# Side-chain swaps in an antibody Fv designed against YcfA

The target is the putative RNA binding protein YcfA (HicA-like mRNA interferase family) from Alphaproteobacteria.

Target sequence (residues cited without a prefix): MRIYLHPILALAQRRAYLYAHNHTGAPRVETNSRKIIKRLEQDGFVLVKVTGSHHKFRKGDRTVTIPHPKKDLPLGTVRNIHKQAGWL

Starting Fv (heavy chain H: and light chain L:, each numbered sequentially): VH: EVQLVESGGGLVQPGGSLRLSCAASGYDFNLGYMHWVRQAPGKGLEWVGMISIKFGSTRFNPNFKDRFTISADTSKNTAYLQMNSLRAEDTAVYYCATRSRGEPGLAYWGQGTLVTVSS VL: DIQMTQSPSSLSASVGDRVTITCKSSQSLTSSSDGKNGLAWYQQKPGKAPKLLIYWASSLQSGVPSRFSGSGSGTDFTLTISSLQPEDFATYYCQQFWGAPWTFGQGTKVEIK

The predicted pose of the binder on its target:
Amino acid sequence: MRIYLHPILALAQRRAYLYAHNHTGAPRVETNSRKIIKRLEQDGFVLVKVTGSHHKFRKGDRTVTIPHPKKDLPLGTVRNIHKQAGWL
Amino acid sequence: EVQLVESGGGLVQPGGSLRLSCAASGYDFNLGYMHWVRQAPGKGLEWVGMISIKFGSTRFNPNFKDRFTISADTSKNTAYLQMNSLRAEDTAVYYCATRSRGEPGLAYWGQGTLVTVSS
Amino acid sequence: DIQMTQSPSSLSASVGDRVTITCKSSQSLTSSSDGKNGLAWYQQKPGKAPKLLIYWASSLQSGVPSRFSGSGSGTDFTLTISSLQPEDFATYYCQQFWGAPWTFGQGTKVEIK
Repeated sequence: MRIYLHPILALAQRRAYLYAHNHTGAPRVETNSRKIIKRLEQDGFVLVKVTGSHHKFRKGDRTVTIPHPKKDLPLGTVRNIHKQAGWL
Repeated sequence: EVQLVESGGGLVQPGGSLRLSCAASGYDFNLGYMHWVRQAPGKGLEWVGMISIKFGSTRFNPNFKDRFTISADTSKNTAYLQMNSLRAEDTAVYYCATRSRGEPGLAYWGQGTLVTVSS
Repeated sequence: DIQMTQSPSSLSASVGDRVTITCKSSQSLTSSSDGKNGLAWYQQKPGKAPKLLIYWASSLQSGVPSRFSGSGSGTDFTLTISSLQPEDFATYYCQQFWGAPWTFGQGTKVEIK
């Protein structure tokens, strides 16, 4: 029986997930929406639209949508935000 | 009516410091971005930096990062540009500017305040 | 940094003339996701703050006369004044908002004959 690694997990994305749950001193992925937005803005993203809780940010070719305020975003949502922002 | 009013410009010696203020009214200051843009006499426009009022983050033109800081006081609807270690080439009219809600481009500008750095 | 280069540096024209100012960026300002261009145009009269004319390269700011228009994509952009008026004596700047630091062109001075 052959065991396959999940093909959609890029090495960088897998590292982001592992770091978010690592209890042994590896960097944690930030899950707080306010702190993620601060990082987006430091990276040059600018808020362009708010629809309900959804905040849309734009930098060049990239758009990122993030729910706010959220104390702890689901890790799947955070991974998608990192992908949209080009942070992989 | 959106209004931006700069103040705090004046004559300062090289190596000195100056804090400029930008008082804002007529829009929700807490949801906006505030930019500082300067113009040396007879020269073009140069972006200095910006602050996200809601989230507190700042971005700077690298030419000013170590000498200038941008802050805001939401209770006063006022943004600040702190300028340190001033040089003759910092002589300029300093503008604060902001965009319309949800649209890019700096739609609203103050009248500007003149900073002269001279001994 | 994204460099913005305007042409010409200055021009003289008569009332009623069609005036064209160009702006070139050192990299594309066009988003592949929505086709929007991260470019704005400003007018500045002596002793006054700049006034926004055009954003997204072609969207006319509220209150700006319809004789002003913007066009272009990629690295090449144009501001057009279809029929120059006496109050259009000013310096015009393009500005990219693709990425920080936001940068301006060097300006184009328009003089009325």

All structures and outcomes here are computed predictions, and none comes from an assay.

## H:K54E

H:K54, in CDR-H2, hydrogen-bonds to R34 through its backbone. With glutamate here, the complex is predicted to be more stable. H:E54 keeps the backbone bond and adds a hydrogen bond to H68, plausibly because a carboxylate suits this basic neighbourhood better than lysine. Elsewhere, H:R101 gains a bond to H55, while H:Y33 and L:W98 give up some contacts. This variant becomes the parent sequence.

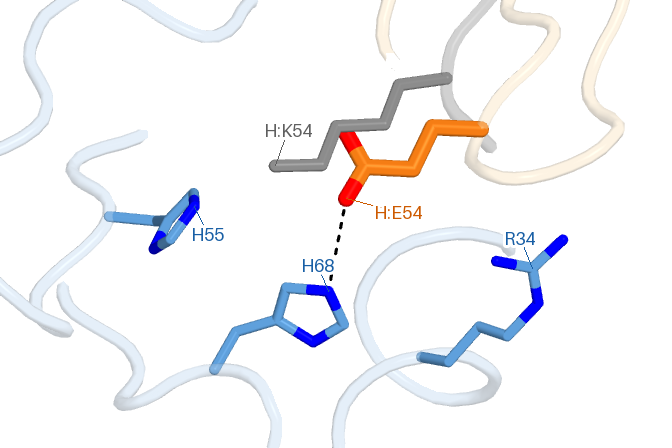
H:K54E, with the old side chain gray, the new one orange and target residues R34, H55 and H68 blue. These views use one predicted model apiece and draw its polar contacts as dashes; the text goes by what most predictions agree on, which may be fewer bonds.

## H:G56D + H:S57T

In the same loop, H:G56 only grazes K38 and H:S57 hydrogen-bonds to E41. In this model, the pair appears to leave the Fv better at binding the target. H:D56 forms a salt bridge with K38, and H:T57 retains the E41 bond while resting against K38 and E41. Complementary charge and threonine's extra methyl group may both help, although L:D34 loses its salt bridge to R58. Both swaps are carried forward.

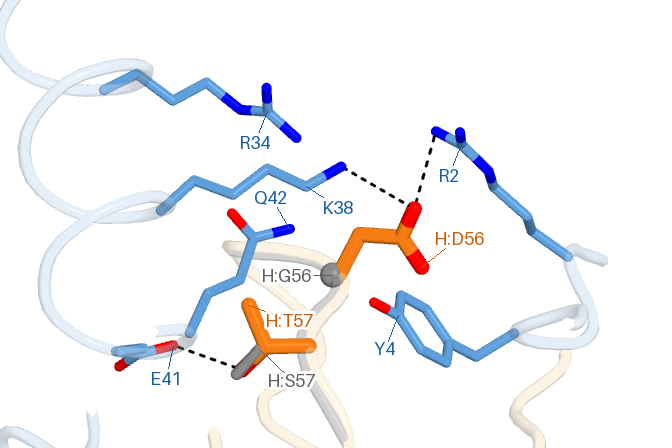
H:G56D + H:S57T near target R34, K38, E41 and Q42, with the old binder overlaid on the new pose.

## H:S52V + L:D34R

H:S52, in CDR-H2, hydrogen-bonds to E41, and L:D34, in CDR-L1, forms a salt bridge with K56. Predicted affinity after these swaps stands far below that of the parent sequence. The variant cannot be placed reliably on the target, so its contacts are unknown. Valine lacks the hydroxyl that served E41, and arginine would bring positive charge toward K56 and R58; either could be responsible.

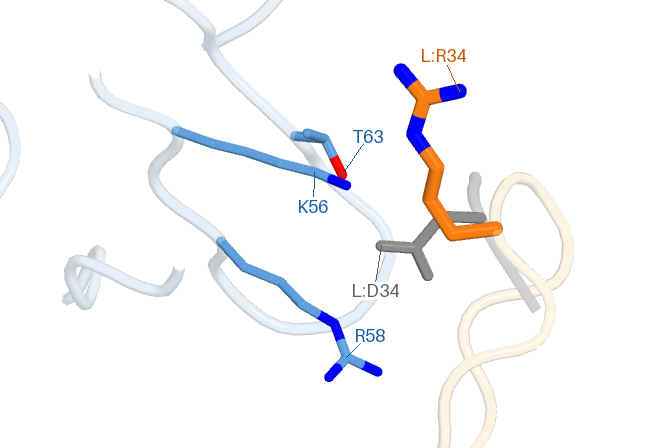
L:D34R overlaid on the parent pose, beside target K56, R58 and T63.

## H:R101N

H:R101, in CDR-H3, hydrogen-bonds to H55. What asparagine does to modelled binding, relative to the parent sequence, is reduce it. H:N101 makes no lasting contact, probably because it is too short to reach H55, and the swap is dropped.

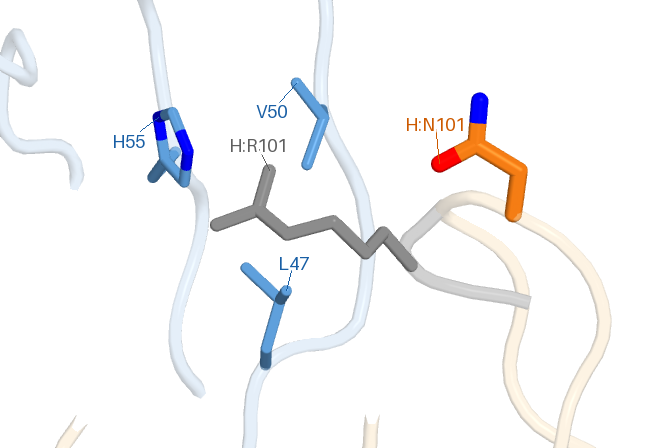
H:R101N with target L47, V50 and H55.

## H:G102D

The neighbouring H:G102 brushes V48, K49 and V50. Assuming the binder acquires H:G102D, the complex is expected to be about as stable as before. Aspartate touches the same residues just as lightly. Salt bridges appear from H:E103 to K49 and from L:D34 to R58, but bring no evident net benefit, and glycine stays.

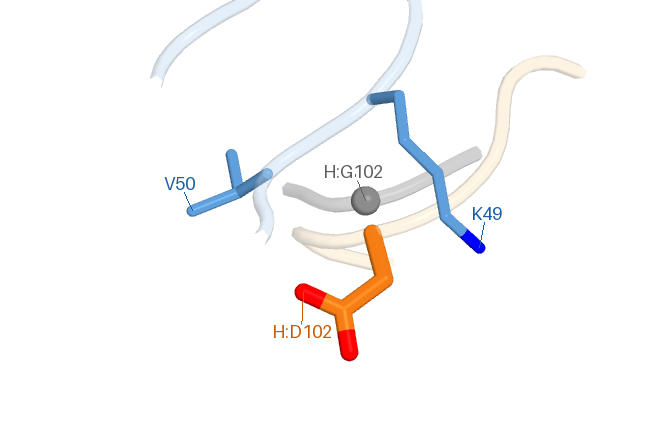
H:G102D beside target K49 and V50.

## L:S32N

L:S32, in CDR-L1, hydrogen-bonds to D61 through both backbone and side chain. In this model, L:S32N leaves the Fv no better or worse at binding. Asparagine preserves this bonding and also lies against D61, so it seems an equivalent polar partner. The parent sequence is unchanged.

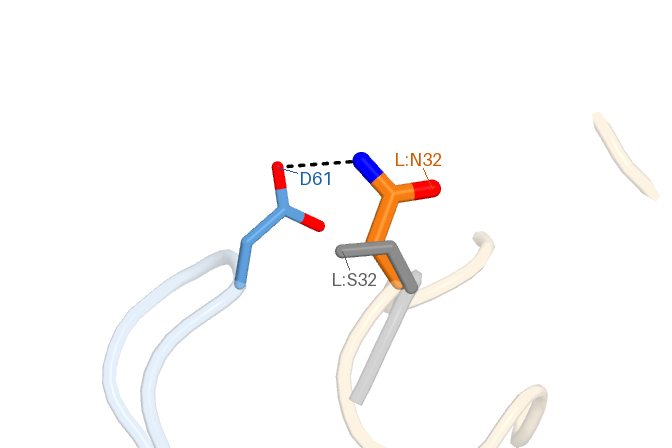
L:S32N beside target D61.

## H:F55L + L:S32Y

H:F55, in CDR-H2, sits against I37, E41 and H68, while L:S32 bonds to D61. Computed affinity after the double swap falls far below that of the parent sequence. No dependable pose emerges. Leucine may fill the ring's site poorly, or tyrosine may be too bulky beside D61, but the effects cannot be separated.

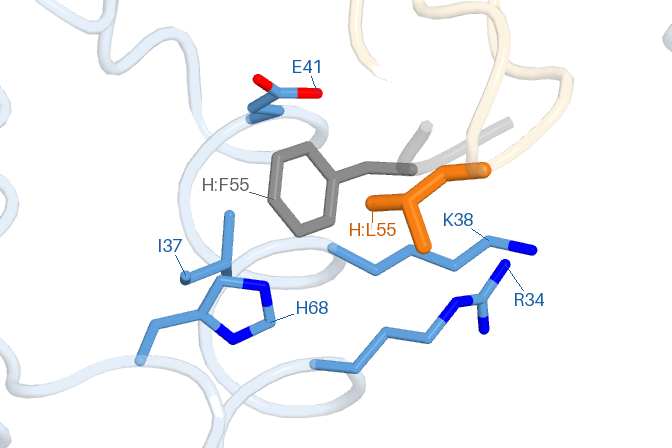
H:F55L overlaid on the parent pose, among target R34, I37, K38, E41 and H68.

## L:S32G

This swap removes the L:S32 hydroxyl that bonds to D61. Its effect on predicted binding is essentially nil. Glycine keeps the backbone bond to D61, and L:D34 regains its bridge to R58. The hydroxyl appears dispensable, or its loss is compensated. The parent sequence retains serine.

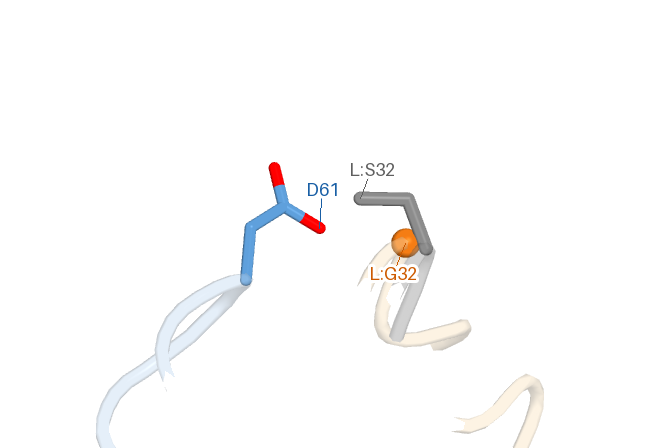
L:S32G beside target D61.

## H:F55W + L:S33D

H:F55 lies against I37, E41 and H68, and L:S33, in CDR-L1, hydrogen-bonds to T63 and the D61 backbone. With both swaps, the complex is predicted to be much less stable.

The new contacts look favourable in isolation: H:W55 keeps the ring's partners and adds R34, while L:D33 forms salt bridges with K56 and R58 and touches T63. However, the serine's hydrogen bonds are gone, H:E54 loses its bond to H68, and H:T57 loses its E41 bond and K38 packing. The larger ring may displace its neighbours, though neither swap is tested alone.

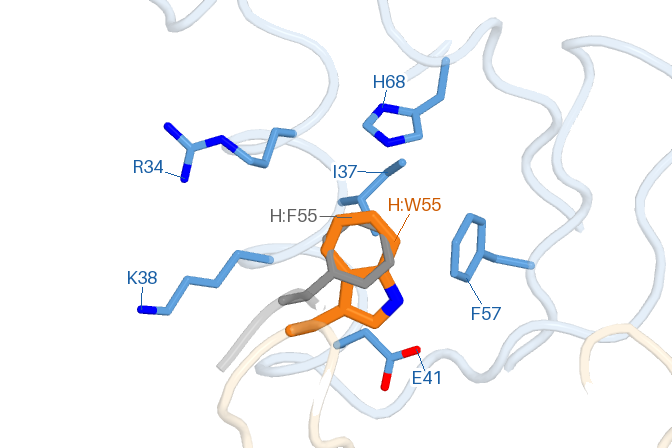
H:F55W among target R34, I37, K38, E41, F57 and H68.

## H:R99I + L:W56L

H:R99, in CDR-H3, hydrogen-bonds to the L47 backbone, and L:W56, in CDR-L2, packs against V48 and R58. In this model, the swaps leave the Fv far worse at binding. H:I99 scarcely reaches L47, L:L56 has no persistent contact, and the H:D56 bridge to K38 is lost. Isoleucine's side chain cannot donate a hydrogen bond and leucine covers less surface than tryptophan, so both may loosen the hold on this strand, despite new contacts from H:Y33 and H:P104.

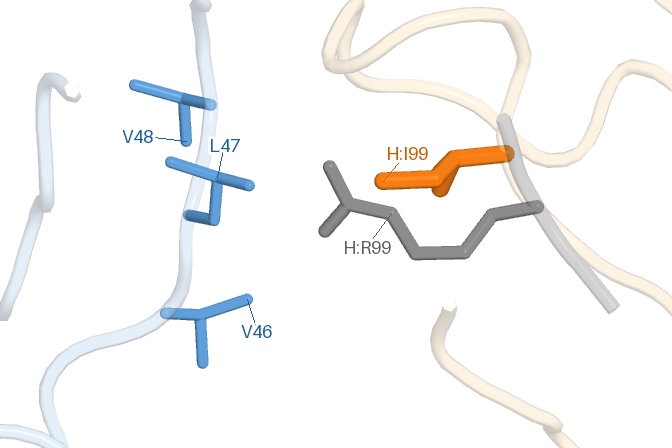
H:R99I beside target V46, L47 and V48.

## H:L31K + L:D34L

H:L31, in CDR-H1, has no stable target contact, and L:D34 pairs with K56. Predicted affinity after these swaps stands above that of the parent sequence. H:K31 also makes no lasting contact, whereas L:L34 packs against V48, R58 and T63. The backbones of L:F97 and L:W98 now bond to R58, and H:F55 reaches K38. Meanwhile, L:K36 and L:W56 lose contacts with R58, and L:S33 loses its bond to T63.

Leucine probably suits the nonpolar surface offered by valine, threonine and the arginine stalk, although a contribution from H:L31K cannot be excluded. Both swaps enter the parent sequence.

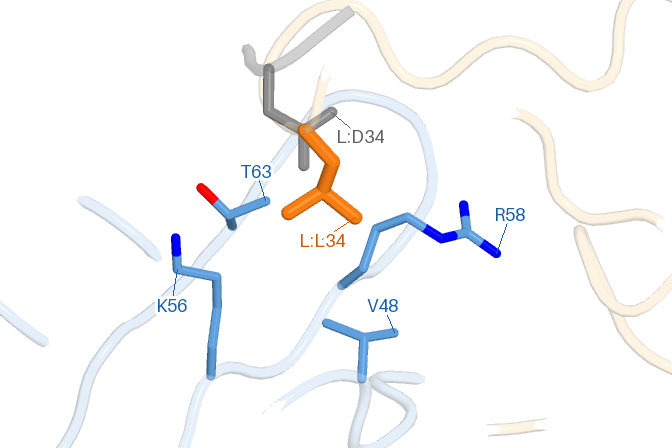
L:D34L among target V48, K56, R58 and T63.

## H:R101N + L:S31Y

H:R101 has no steady contact in the current parent sequence, and L:S31, in CDR-L1, skims R58 and D61. What this variant does to computed binding is reduce it sharply. H:N101 is likewise unengaged. L:Y31 settles against V48 and R58, while L:L34 loses V48 and T63 and L:F97 loses its R58 bond. Tyrosine may compete with leucine for the same patch, but H:R101N was unfavourable alone and may also contribute.

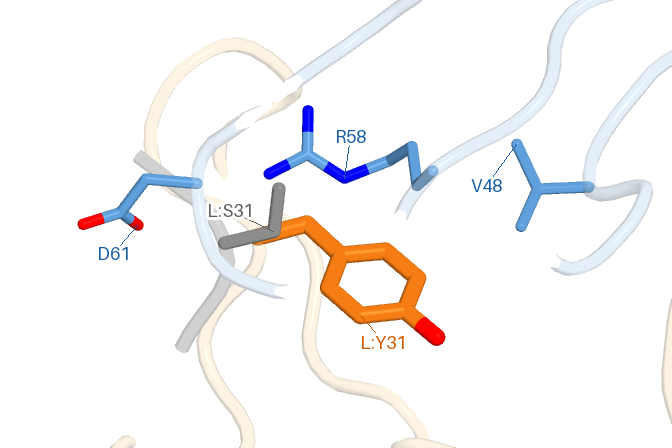
L:S31Y with target V48, R58 and D61.

## H:S52R + H:G102L

H:S52 hydrogen-bonds to E41, and H:G102 lightly touches V48, K49 and V50. Assuming the binder acquires both swaps, the complex is expected to be far less stable. H:R52 forms a salt bridge with E41 and H:L102 packs against L47, K49 and V50, yet H:E54 loses H68 and H:F55 loses E41 and H68. The added bulk at either site may push CDR-H2 out of its close fit.

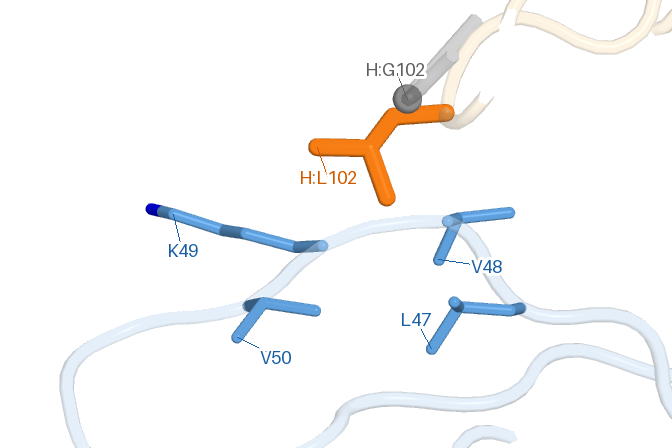
H:G102L near target L47, V48, K49 and V50, with the old binder overlaid on the new pose.

## H:R99I + H:G102D

H:R99 now rests against L47 as well as bonding to its backbone, while H:G102 grazes V48 through V50. In this model, the pair appears to make the Fv a much poorer binder. H:I99 holds no contact, H:D102 remains peripheral, and L:L34 slips off V48 and T63. Because H:G102D alone was neutral in an earlier parent sequence, losing the arginine is the likelier cause.

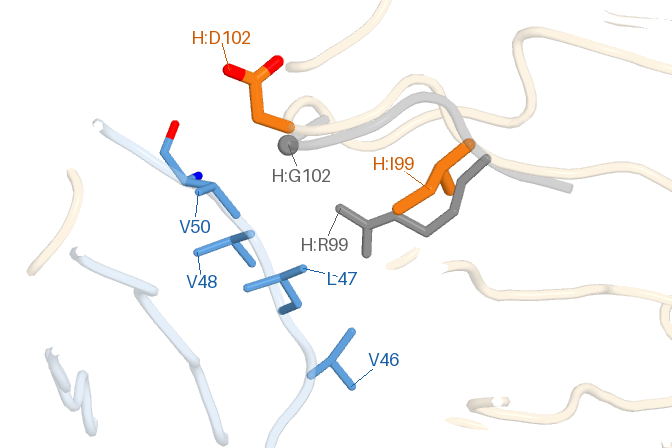
H:R99I + H:G102D with target V46, L47, V48 and V50.

## H:N30S + H:G102D

H:N30, in CDR-H1, makes no sustained contact, and H:G102 lies at the edge of V48, K49 and V50. Predicted affinity after these swaps is about level with that of the parent sequence. Neither position changes its contacts, consistent with both lying outside the core interface. Neither swap is kept.

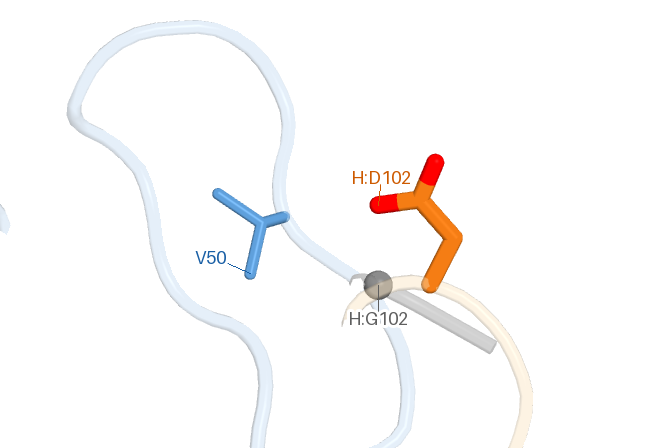
H:G102D beside target V50.

## H:L31K + H:K54E + H:G56D + H:S57T + L:D34L

The best design overall carries these five swaps. It is predicted to bind far better than the starting Fv, and its interface is modelled with confidence.

Final sequence: VH: EVQLVESGGGLVQPGGSLRLSCAASGYDFNKGYMHWVRQAPGKGLEWVGMISIEFDTTRFNPNFKDRFTISADTSKNTAYLQMNSLRAEDTAVYYCATRSRGEPGLAYWGQGTLVTVSS VL: DIQMTQSPSSLSASVGDRVTITCKSSQSLTSSSLGKNGLAWYQQKPGKAPKLLIYWASSLQSGVPSRFSGSGSGTDFTLTISSLQPEDFATYYCQQFWGAPWTFGQGTKVEIK

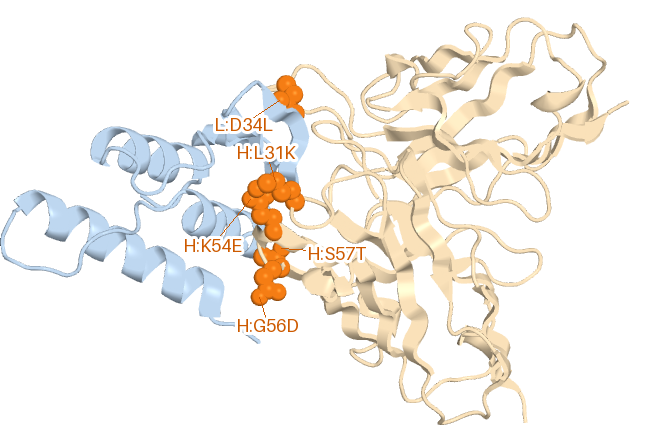
The final complex, with the target pale blue, the binder pale orange and side chains that differ from the start as orange spheres.

## What the predictions favour

Against the target helix spanning R34 to E41, the predictions favour a closely fitted CDR-H2. Phenylalanine at H:55 is flanked by acidic residues, with H:54 facing H68 and H:56 facing K38. Hydroxyl groups at H:33, H:52 and H:57 bond to E41.

Along the target strands, they favour arginine at H:99 for the L47 backbone, tryptophan at L:56 for V48, and leucine at L:34 for V48, R58 and T63. The backbones of L:F97 and L:W98 also engage R58. Arginine is preferred to asparagine at H:101, although its contact does not persist. L:32 tolerates asparagine or glycine, and H:102 tolerates aspartate, without gain.

The predictions argue against valine or arginine at H:52, leucine or tryptophan at H:55, isoleucine at H:99 and tyrosine at L:31. These were all tested in pairs, so individual blame remains an inference. More broadly, new salt bridges or packing seem to offer little when they displace the contacts around H:F55 or L:L34.